# Mutating a nanobody against a polysaccharide deacetylase

A loop tryptophan, with tyrosines and charged residues nearby, marks the site on our target, a polysaccharide deacetylase family protein from Exiguobacterium. The binder is a nanobody, numbered sequentially rather than by an antibody scheme.

Target: MFTPEQQSITTGKSITEVPVVNMEKARVEKWNGVTKKVAYLTFEDGPSALTPDLLRTLDQLQTRATFFYLGSQVEAFPQEVKATAKAGHYIGLHGETHDYDTLYEKGKYVSEMQSVQKKIHELTKLTPHLTRPPYGSDPGITKKMASAIHSADFRVWDWSIDSMDWYYKDSAKEVANTVIRRAERPFEIILLHEQPQAIKALPAIVAGLQKKGYQFAIYDEDFHIPYNFTQHSNL

Starting binder: QVQLQESGGGLVQPGGSLRLSCAASGTGDPFYRSGWYRQAPGKERELVASILYDGIIKYAESVEGRFTISRDNVKNTLYLQMNSLKPEDTAMYYCRDDSGMSWGQGTQVTVSS

The predicted pose of the binder on its target:
């Protein structure tokens, strides 16, 4: 029986049937009797001068992504923030300073995320709660800090695949190959940056993951799946 | 597909030194975000040392000044140089892969007189 209008990748509700993901065993789970794999393209450190090119490329690929914006970049590129929201991408929070000591040793994680949240709200009227910790959540987010983050109504996503676009600066092919080679779990969160090699790699990444059975989605605050290096389930 | 193998542990007297190694196999990618952890009997696993993306290194307070973490991207190997070892350093030592979700099998370090 065909059900019209199953939630598509482009609607941002690709996992409305809520899969059960066992991170310890890497098992593939099914929805309604069908094996399903979901991939999230995520981009850190934007917006930037490259955001228009990135948004155009994603539009051409009919794919949406999850962004983690820095407050200083939001101030510098407000029109790009608005364009990203209007295009239907998810805009999450990446803090203000991208400074390890400020965020984790001085304990400013929550205040920095609240600050960038306000800036995004002023531009878009959205109030996102998903954060991406600069440098990843481990070791910086302690148990005490995790409790504070949860109490402030924030969530935390690290990544399952690093594209290594920061390493393969002149090779979109190596960026794409790294992502495709590492994709094997039913739930993948792909780390990318707003860089020319990453943007150029996107067509190959999308095609390669689709060939491996992946559908693309954006983060959905109504169906948060915890994924962080600390493995705290409340984040 | 990444397999981690720790080595270099053993029995050593207080004040001695050991160098732990963690070799990654099954991939050609370099270490870039990695670390060493340890677990003593009856205790939770704890951070010992880590190297982050841009070369930021963090040490547990209990080992700072005595332990040195390093990596060799040509050999795809992570190291922990442990000097001035104390009985309190006795534990199973584990390395962690780039994603933070894989652990090696561990190598035992025992410091006793």
């Amino acid at each position: 029986m065909f059900t019209p209008e199953q939630q598509s990748i482009t609607t941002g509700k690709s996992i409305t049937e809520v899969p059960v993901v066992n991170m310890e065993k890497a098992r593939v789970e099914k929805w309604n009797g069908v094996t399903k794999k979901v991939a999230y393209l995520t981009f850190e450190d934007g917006p930037s001068a490259l955001t228009p090119d990135l948004l155009r490329t994603l539009d051409q690929l009919q794919t949406r992504a999850t962004f983690f914006y820095l407050g200083s970049q939001v101030e510098a590129f407000p029109q790009e923030v608005k364009a990203t929201a209007k295009a239907g991408h998810y805009i999450g929070l990446h803090g203000e300073t991208h400074d390890y000591d400020t965020l984790y040793e001085k304990g400013k994680y929550v205040s920095e995320m609240q600050s960038v949240q306000k800036k995004i709200h002023e531009l878009t009227k959205l109030t996102p709660h998903l954060t991406r910790p600069p440098y990843g959540s481990d070791p910086g987010i302690t148990k005490k800090m995790a409790s504070a983050i949860h109490s402030a109504d924030f969530r935390v996503w690290d990544w399952s695949i690093d594209s290594m676009d920061w390493y393969y600066k002149d090779s979109a092919k190596e960026v794409a190959n790294t992502v495709i080679r590492r994709a094997e779990r039913p739930f993948e969160i792909i780390l990318l940056h707003e860089q020319p090699q990453a943007i150029k790699a996107l067509p190959a990444i999308v095609a390669g993951l689709q060939k491996k059975g992946y559908q693309f989605a954006i983060y959905d605050e109504d169906f948060h799946i915890p994924y962080n290096f600390t493995q705290h389930s409340n984040l | 597909q990444v397999q981690l193998q720790e080595s270099g542990g053993g029995l050593v007297q207080p004040g001695g030194s050991l160098r732990l190694s963690c070799a990654a196999s099954g991939t050609g990618d370099p270490f870039y975000r990695s670390g060493w952890y340890r677990q003593a009997p009856g205790k939770e696993r704890e951070l010992v040392a880590s190297i982050l993306y841009d070369g930021i290194i963090k040490y547990a307070e209990s080992v700072e000044g005595r332990f040195t973490i390093s990596r060799d991207n040509v050999k795809n190997t992570l190291y922990l140089q442990m000097n001035s070892l104390k009985p309190e350093d006795t534990a199973m030592y584990y390395c962690r892969d780039d994603s933070g979700m894989s652990w090696g099998q561990g190598t035992q370090v025992t410091v006793s007189s």

All structures and binding changes here are computed predictions, not measurements. Each step mutates the parent, the best binder so far, and is judged against it.

## Step 1: G28I and L52F

Binder Gly28 in CDR1 has no stable contact, while Leu52 in CDR2 rests against target Tyr100 and Tyr135. Do G28I and L52F disrupt association?

Result: No, predicted association improves, and this variant becomes the parent. Ile28 finds no stable partner, Phe52 keeps both tyrosines, and binder Arg33 gains a salt bridge to target Asp138. An aromatic ring may suit the tyrosines, though neither mutation is tested alone.

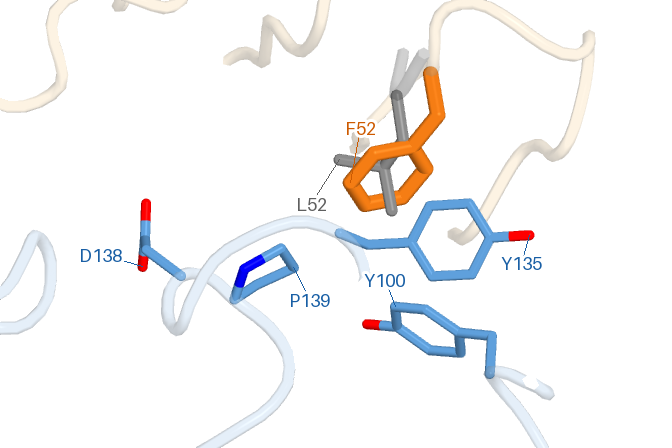
L52F, with the old side chain gray, the new one orange, and target Tyr100, Tyr135, Asp138 and Pro139 blue. These views use one predicted model apiece and draw its polar contacts as dashes; a bond that most other predictions lack is treated as absent in the text.

## Step 2: P30G and M101N

Binder Pro30 in CDR1 touches target Met164 and Tyr167; binder Met101 in CDR3 touches target Tyr227 and Gln231. Any binding penalty from P30G with M101N?

Result: Yes, a predicted penalty. Gly30 only grazes its patch, and Asn101 merely brushes target Arg185. Lost packing at either position could be responsible.

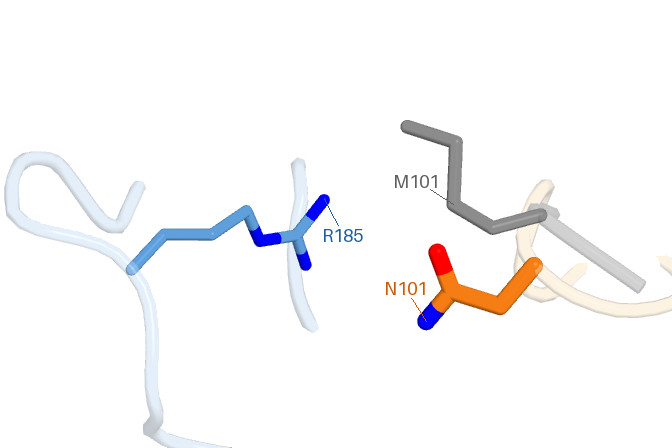
M101N near target Arg185, with the old binder laid onto the new pose.

## Step 3: F31G

Binder Phe31 in CDR1 only skims target Trp166. Does binding survive F31G intact?

Result: No, predicted binding weakens greatly, and no reliable pose emerges. So faint a contact does not explain this; perhaps the ring supports the loop's shape.

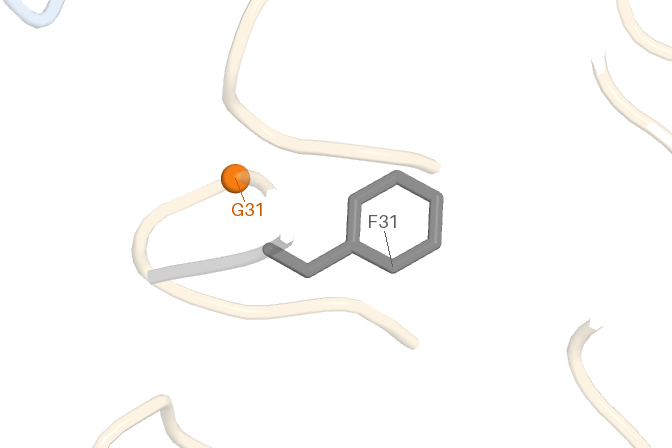
F31G, with no target residue close enough to draw.

## Step 4: P30L

Binder Pro30 lies against target Met164 and Tyr167. Is the P30L variant expected to bind worse?

Result: Yes, far worse. Leu30 holds no lasting contact, although binder Phe31 now meets target Met164 and Trp166. Leucine's branched bulk may fit poorly here and rearrange the loop.

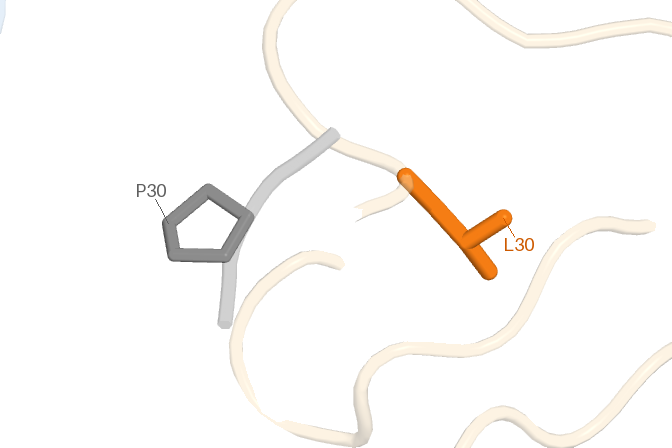
P30L, with the old binder laid onto the new pose and no target residue close enough to draw.

## Step 5: P30L and Y53I

Binder Pro30 touches target Met164 and Tyr167, and Tyr53 in CDR2 touches target Tyr135 and Trp166. Is P30L with Y53I likely to gain or lose affinity?

Result: A large loss is predicted, with no dependable pose. P30L alone already does badly, so the effect of Y53I is unknown.

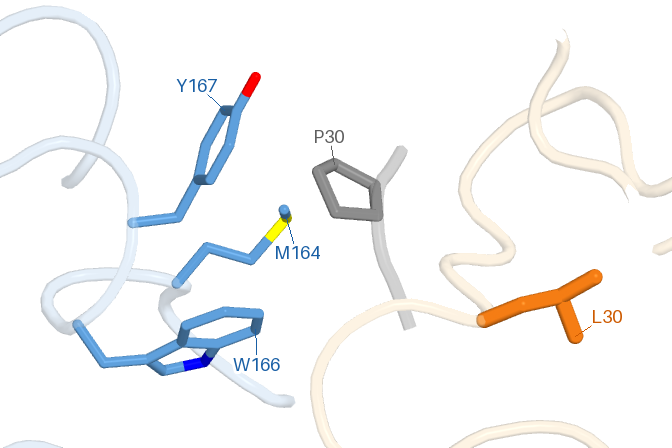
P30L laid onto the parent's pose, beside target Met164, Trp166 and Tyr167.

## Step 6: I56L

Binder Ile56 in CDR2 leans on target Tyr135. Does I56L disrupt association?

Result: No, modelled association improves, and the parent takes on I56L. Leu56 reaches target Tyr100 as well as Tyr135, while binder Tyr32 adds target Leu191. Branching farther from the backbone probably helps leucine span both rings.

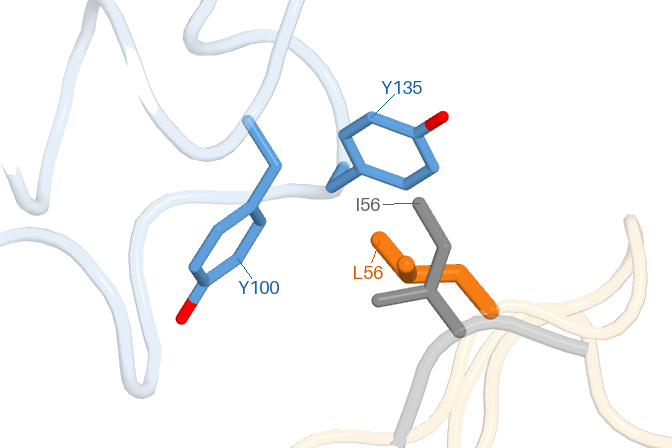
I56L beside target Tyr100 and Tyr135.

## Step 7: D98F and M101Q

Binder Asp98 in CDR3 hydrogen-bonds to target Trp159 near the like-charged target Asp162. Binder Met101 contacts target Tyr227, Phe229 and Gln231. Any binding penalty from D98F with M101Q?

Result: Yes, a computed penalty. The pose shifts, and both new residues hydrogen-bond with target Trp159 and touch Phe229. Binder Tyr32 loses target Tyr135 and Trp159, which may outweigh those gains.

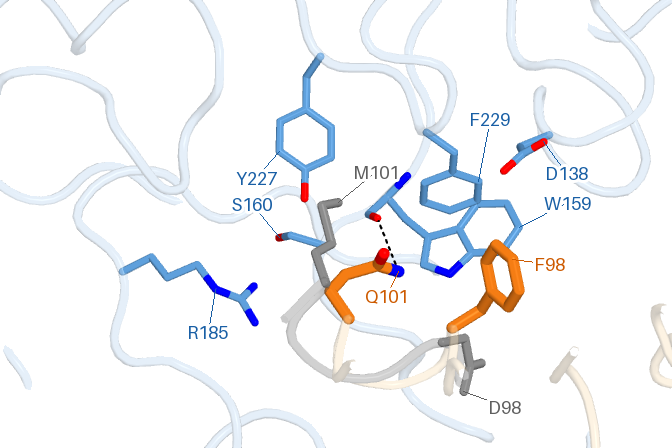
D98F and M101Q near target Trp159, Ser160 and Phe229, with the old binder laid onto the new pose.

## Step 8: P30D and Y32W

Binder Pro30 meets target Met164 and Tyr167, while Tyr32 in CDR1 nestles among target Tyr135, Trp159, Trp166 and Leu191. Does binding survive P30D with Y32W intact?

Result: No, predicted binding falls sharply, and the pose is uncertain. Tryptophan may crowd the aromatic cluster, or aspartate may unsettle the loop.

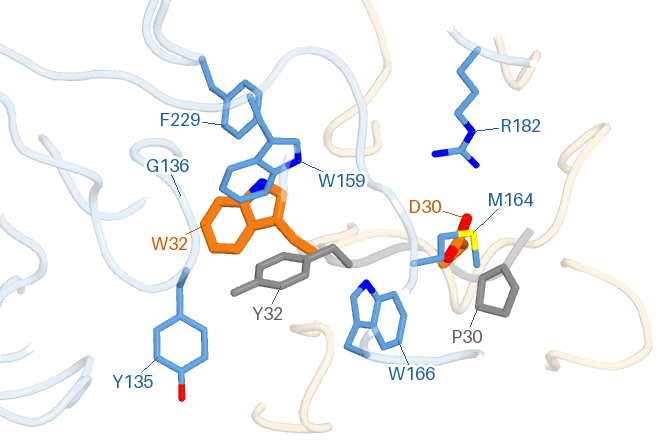
P30D and Y32W laid onto the parent's pose, near target Tyr135, Trp159, Met164 and Trp166.

## Step 9: D29Q and F52V

Binder Asp29 in CDR1 forms salt bridges with target Arg181 and Arg182, hydrogen-bonds to Tyr168 and touches Met164. Binder Phe52 contacts target Tyr100, Tyr135 and Pro139. Is D29Q with F52V expected to bind worse?

Result: Yes, much worse, with no trustworthy pose. Glutamine lacks the charge and valine the reach of the residues they replace, and either could matter.

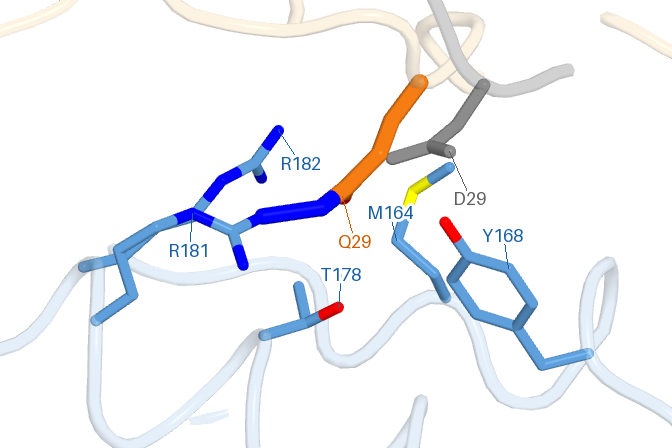
D29Q near target Met164, Tyr168, Arg181 and Arg182.

## Step 10: R33D

Binder Arg33 in CDR1 forms a salt bridge with target Asp138 and lies against Phe229. Is R33D likely to gain or lose affinity?

Result: Predicted affinity drops steeply, and the binder cannot be placed with confidence. Reversing the charge probably turns attraction to Asp138 into repulsion.

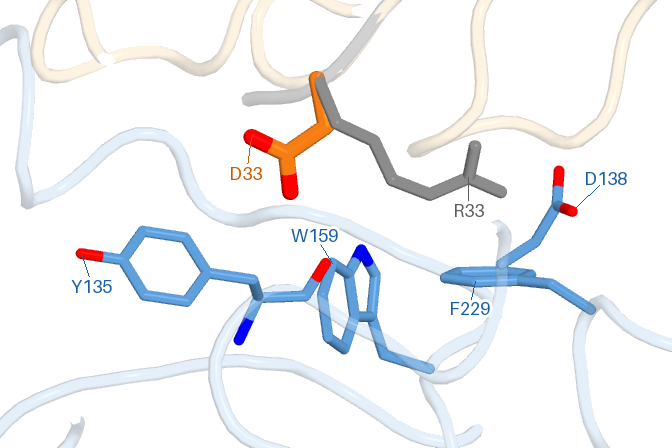
R33D laid onto the parent's pose, among target Tyr135, Asp138, Trp159 and Phe229.

## Step 11: P30E and M101L

Binder Pro30 touches target Met164 and Tyr167; binder Met101 spans target Tyr227, Phe229 and Gln231. Do P30E and M101L disrupt association?

Result: Yes, modelled association weakens. Glu30 keeps proline's partners and adds target Trp166, but Leu101 retains only Tyr227. The cost may come from leucine's shorter reach or from placing a charge against a nonpolar patch.

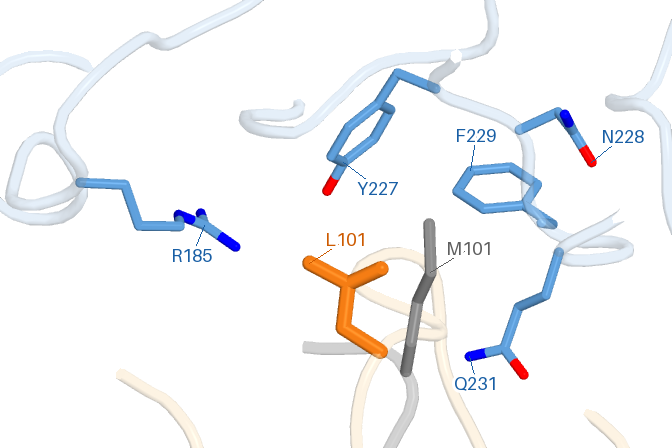
M101L near target Tyr227, Phe229 and Gln231.

## Step 12: F52M and D98R

Binder Phe52 rests on target Tyr100, Tyr135 and Pro139; binder Asp98 hydrogen-bonds to target Trp159 near Asp162. Any binding penalty from F52M with D98R?

Result: Yes, a heavy predicted penalty, with no reliable pose. Losing the ring may hurt, or Arg98 may add too much positive charge near binder Arg33 and Arg96.

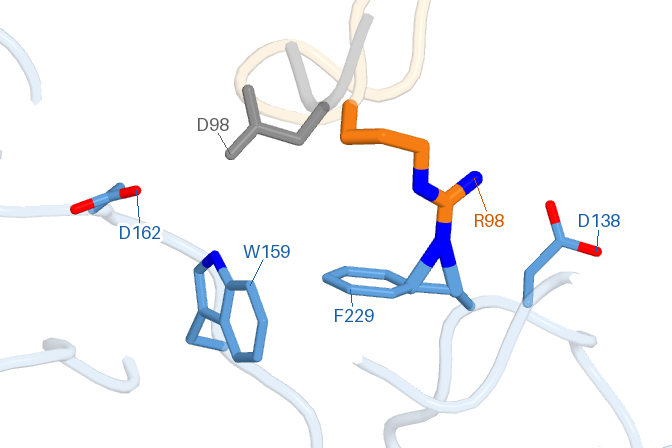
D98R near target Asp138, Trp159, Asp162 and Phe229.

## Step 13: P30G and D98F

Binder Pro30 contacts target Met164 and Tyr167, and binder Asp98 sits by target Trp159 and Asp162. Does binding survive P30G with D98F intact?

Result: Yes, and predicted binding improves, making this the parent. Gly30 has no stable contact, Phe98 settles against target Asp138 and Pro139, and binder Ser99 gains target Phe229. New packing and relief of charge repulsion may both help. Each mutation fares worse when paired with a Met101 replacement (steps 2 and 7), which suggests, without proving, that the methionine matters.

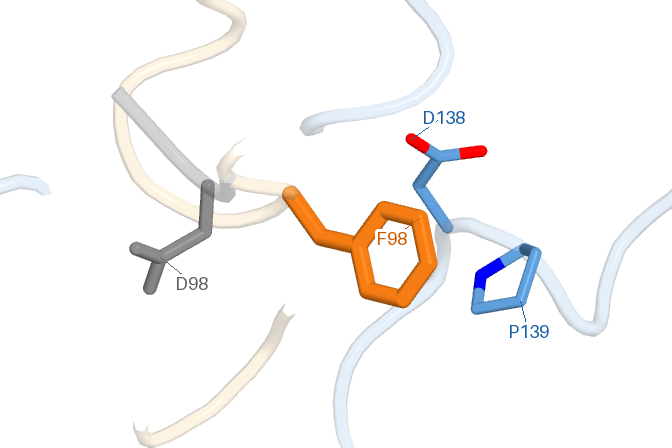
D98F beside target Asp138 and Pro139, with the old binder laid onto the new pose.

## Step 14: D29L and Y32S

Binder Asp29 pairs with target Arg181 and Arg182, binder Tyr32 touches target Trp166, and both contact target Met164. Is D29L with Y32S expected to bind worse?

Result: Yes, far worse. The pose shifts, Leu29 has no lasting partner, and Ser32 only brushes target Asp162, Met164 and Trp166. Lost salt bridges, lost aromatic packing or both are the likely cause.

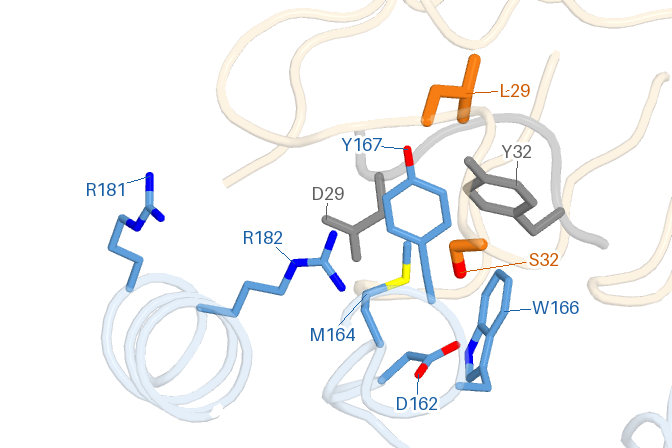
D29L and Y32S near target Met164, Trp166, Arg181 and Arg182.

## What this target wants

The best design comes from step 13 and carries G28I, P30G, L52F, I56L and D98F. It is predicted to bind far better than the start, through a confidently modelled interface.

Final binder: QVQLQESGGGLVQPGGSLRLSCAASGTIDGFYRSGWYRQAPGKERELVASIFYDGLIKYAESVEGRFTISRDNVKNTLYLQMNSLKPEDTAMYYCRDFSGMSWGQGTQVTVSS

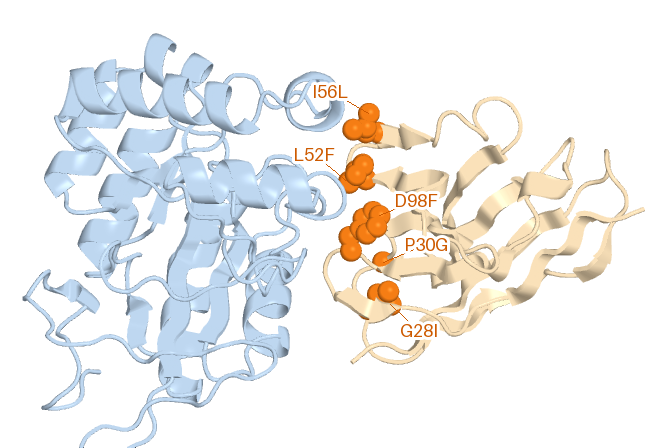
The final complex, with the target pale blue, the binder pale orange and the changed side chains as orange spheres.

The predictions favor matched charges: binder Asp29 facing target Arg181 and Arg182, binder Arg33 and Arg96 facing target Asp138, and binder Lys58 facing target Asp101 and Glu105. Of these, only Arg33 is tested alone.

They also favor covering the target's aromatic loops. Binder Tyr32 and Tyr53 meet target Trp166, while binder Phe52 and Leu56 span target Tyr100 and Tyr135. In CDR3, a ring at 98 covers target Pro139, and a long, flexible methionine at 101 reaches target Phe229 and Gln231.

In the binder, the predictions argue most directly against leucine at 30, glycine at 31 and aspartate at 33. Paired mutations also suggest avoiding a neutral residue at 29, a non-aromatic one at 52, and replacement of Tyr32 or Met101.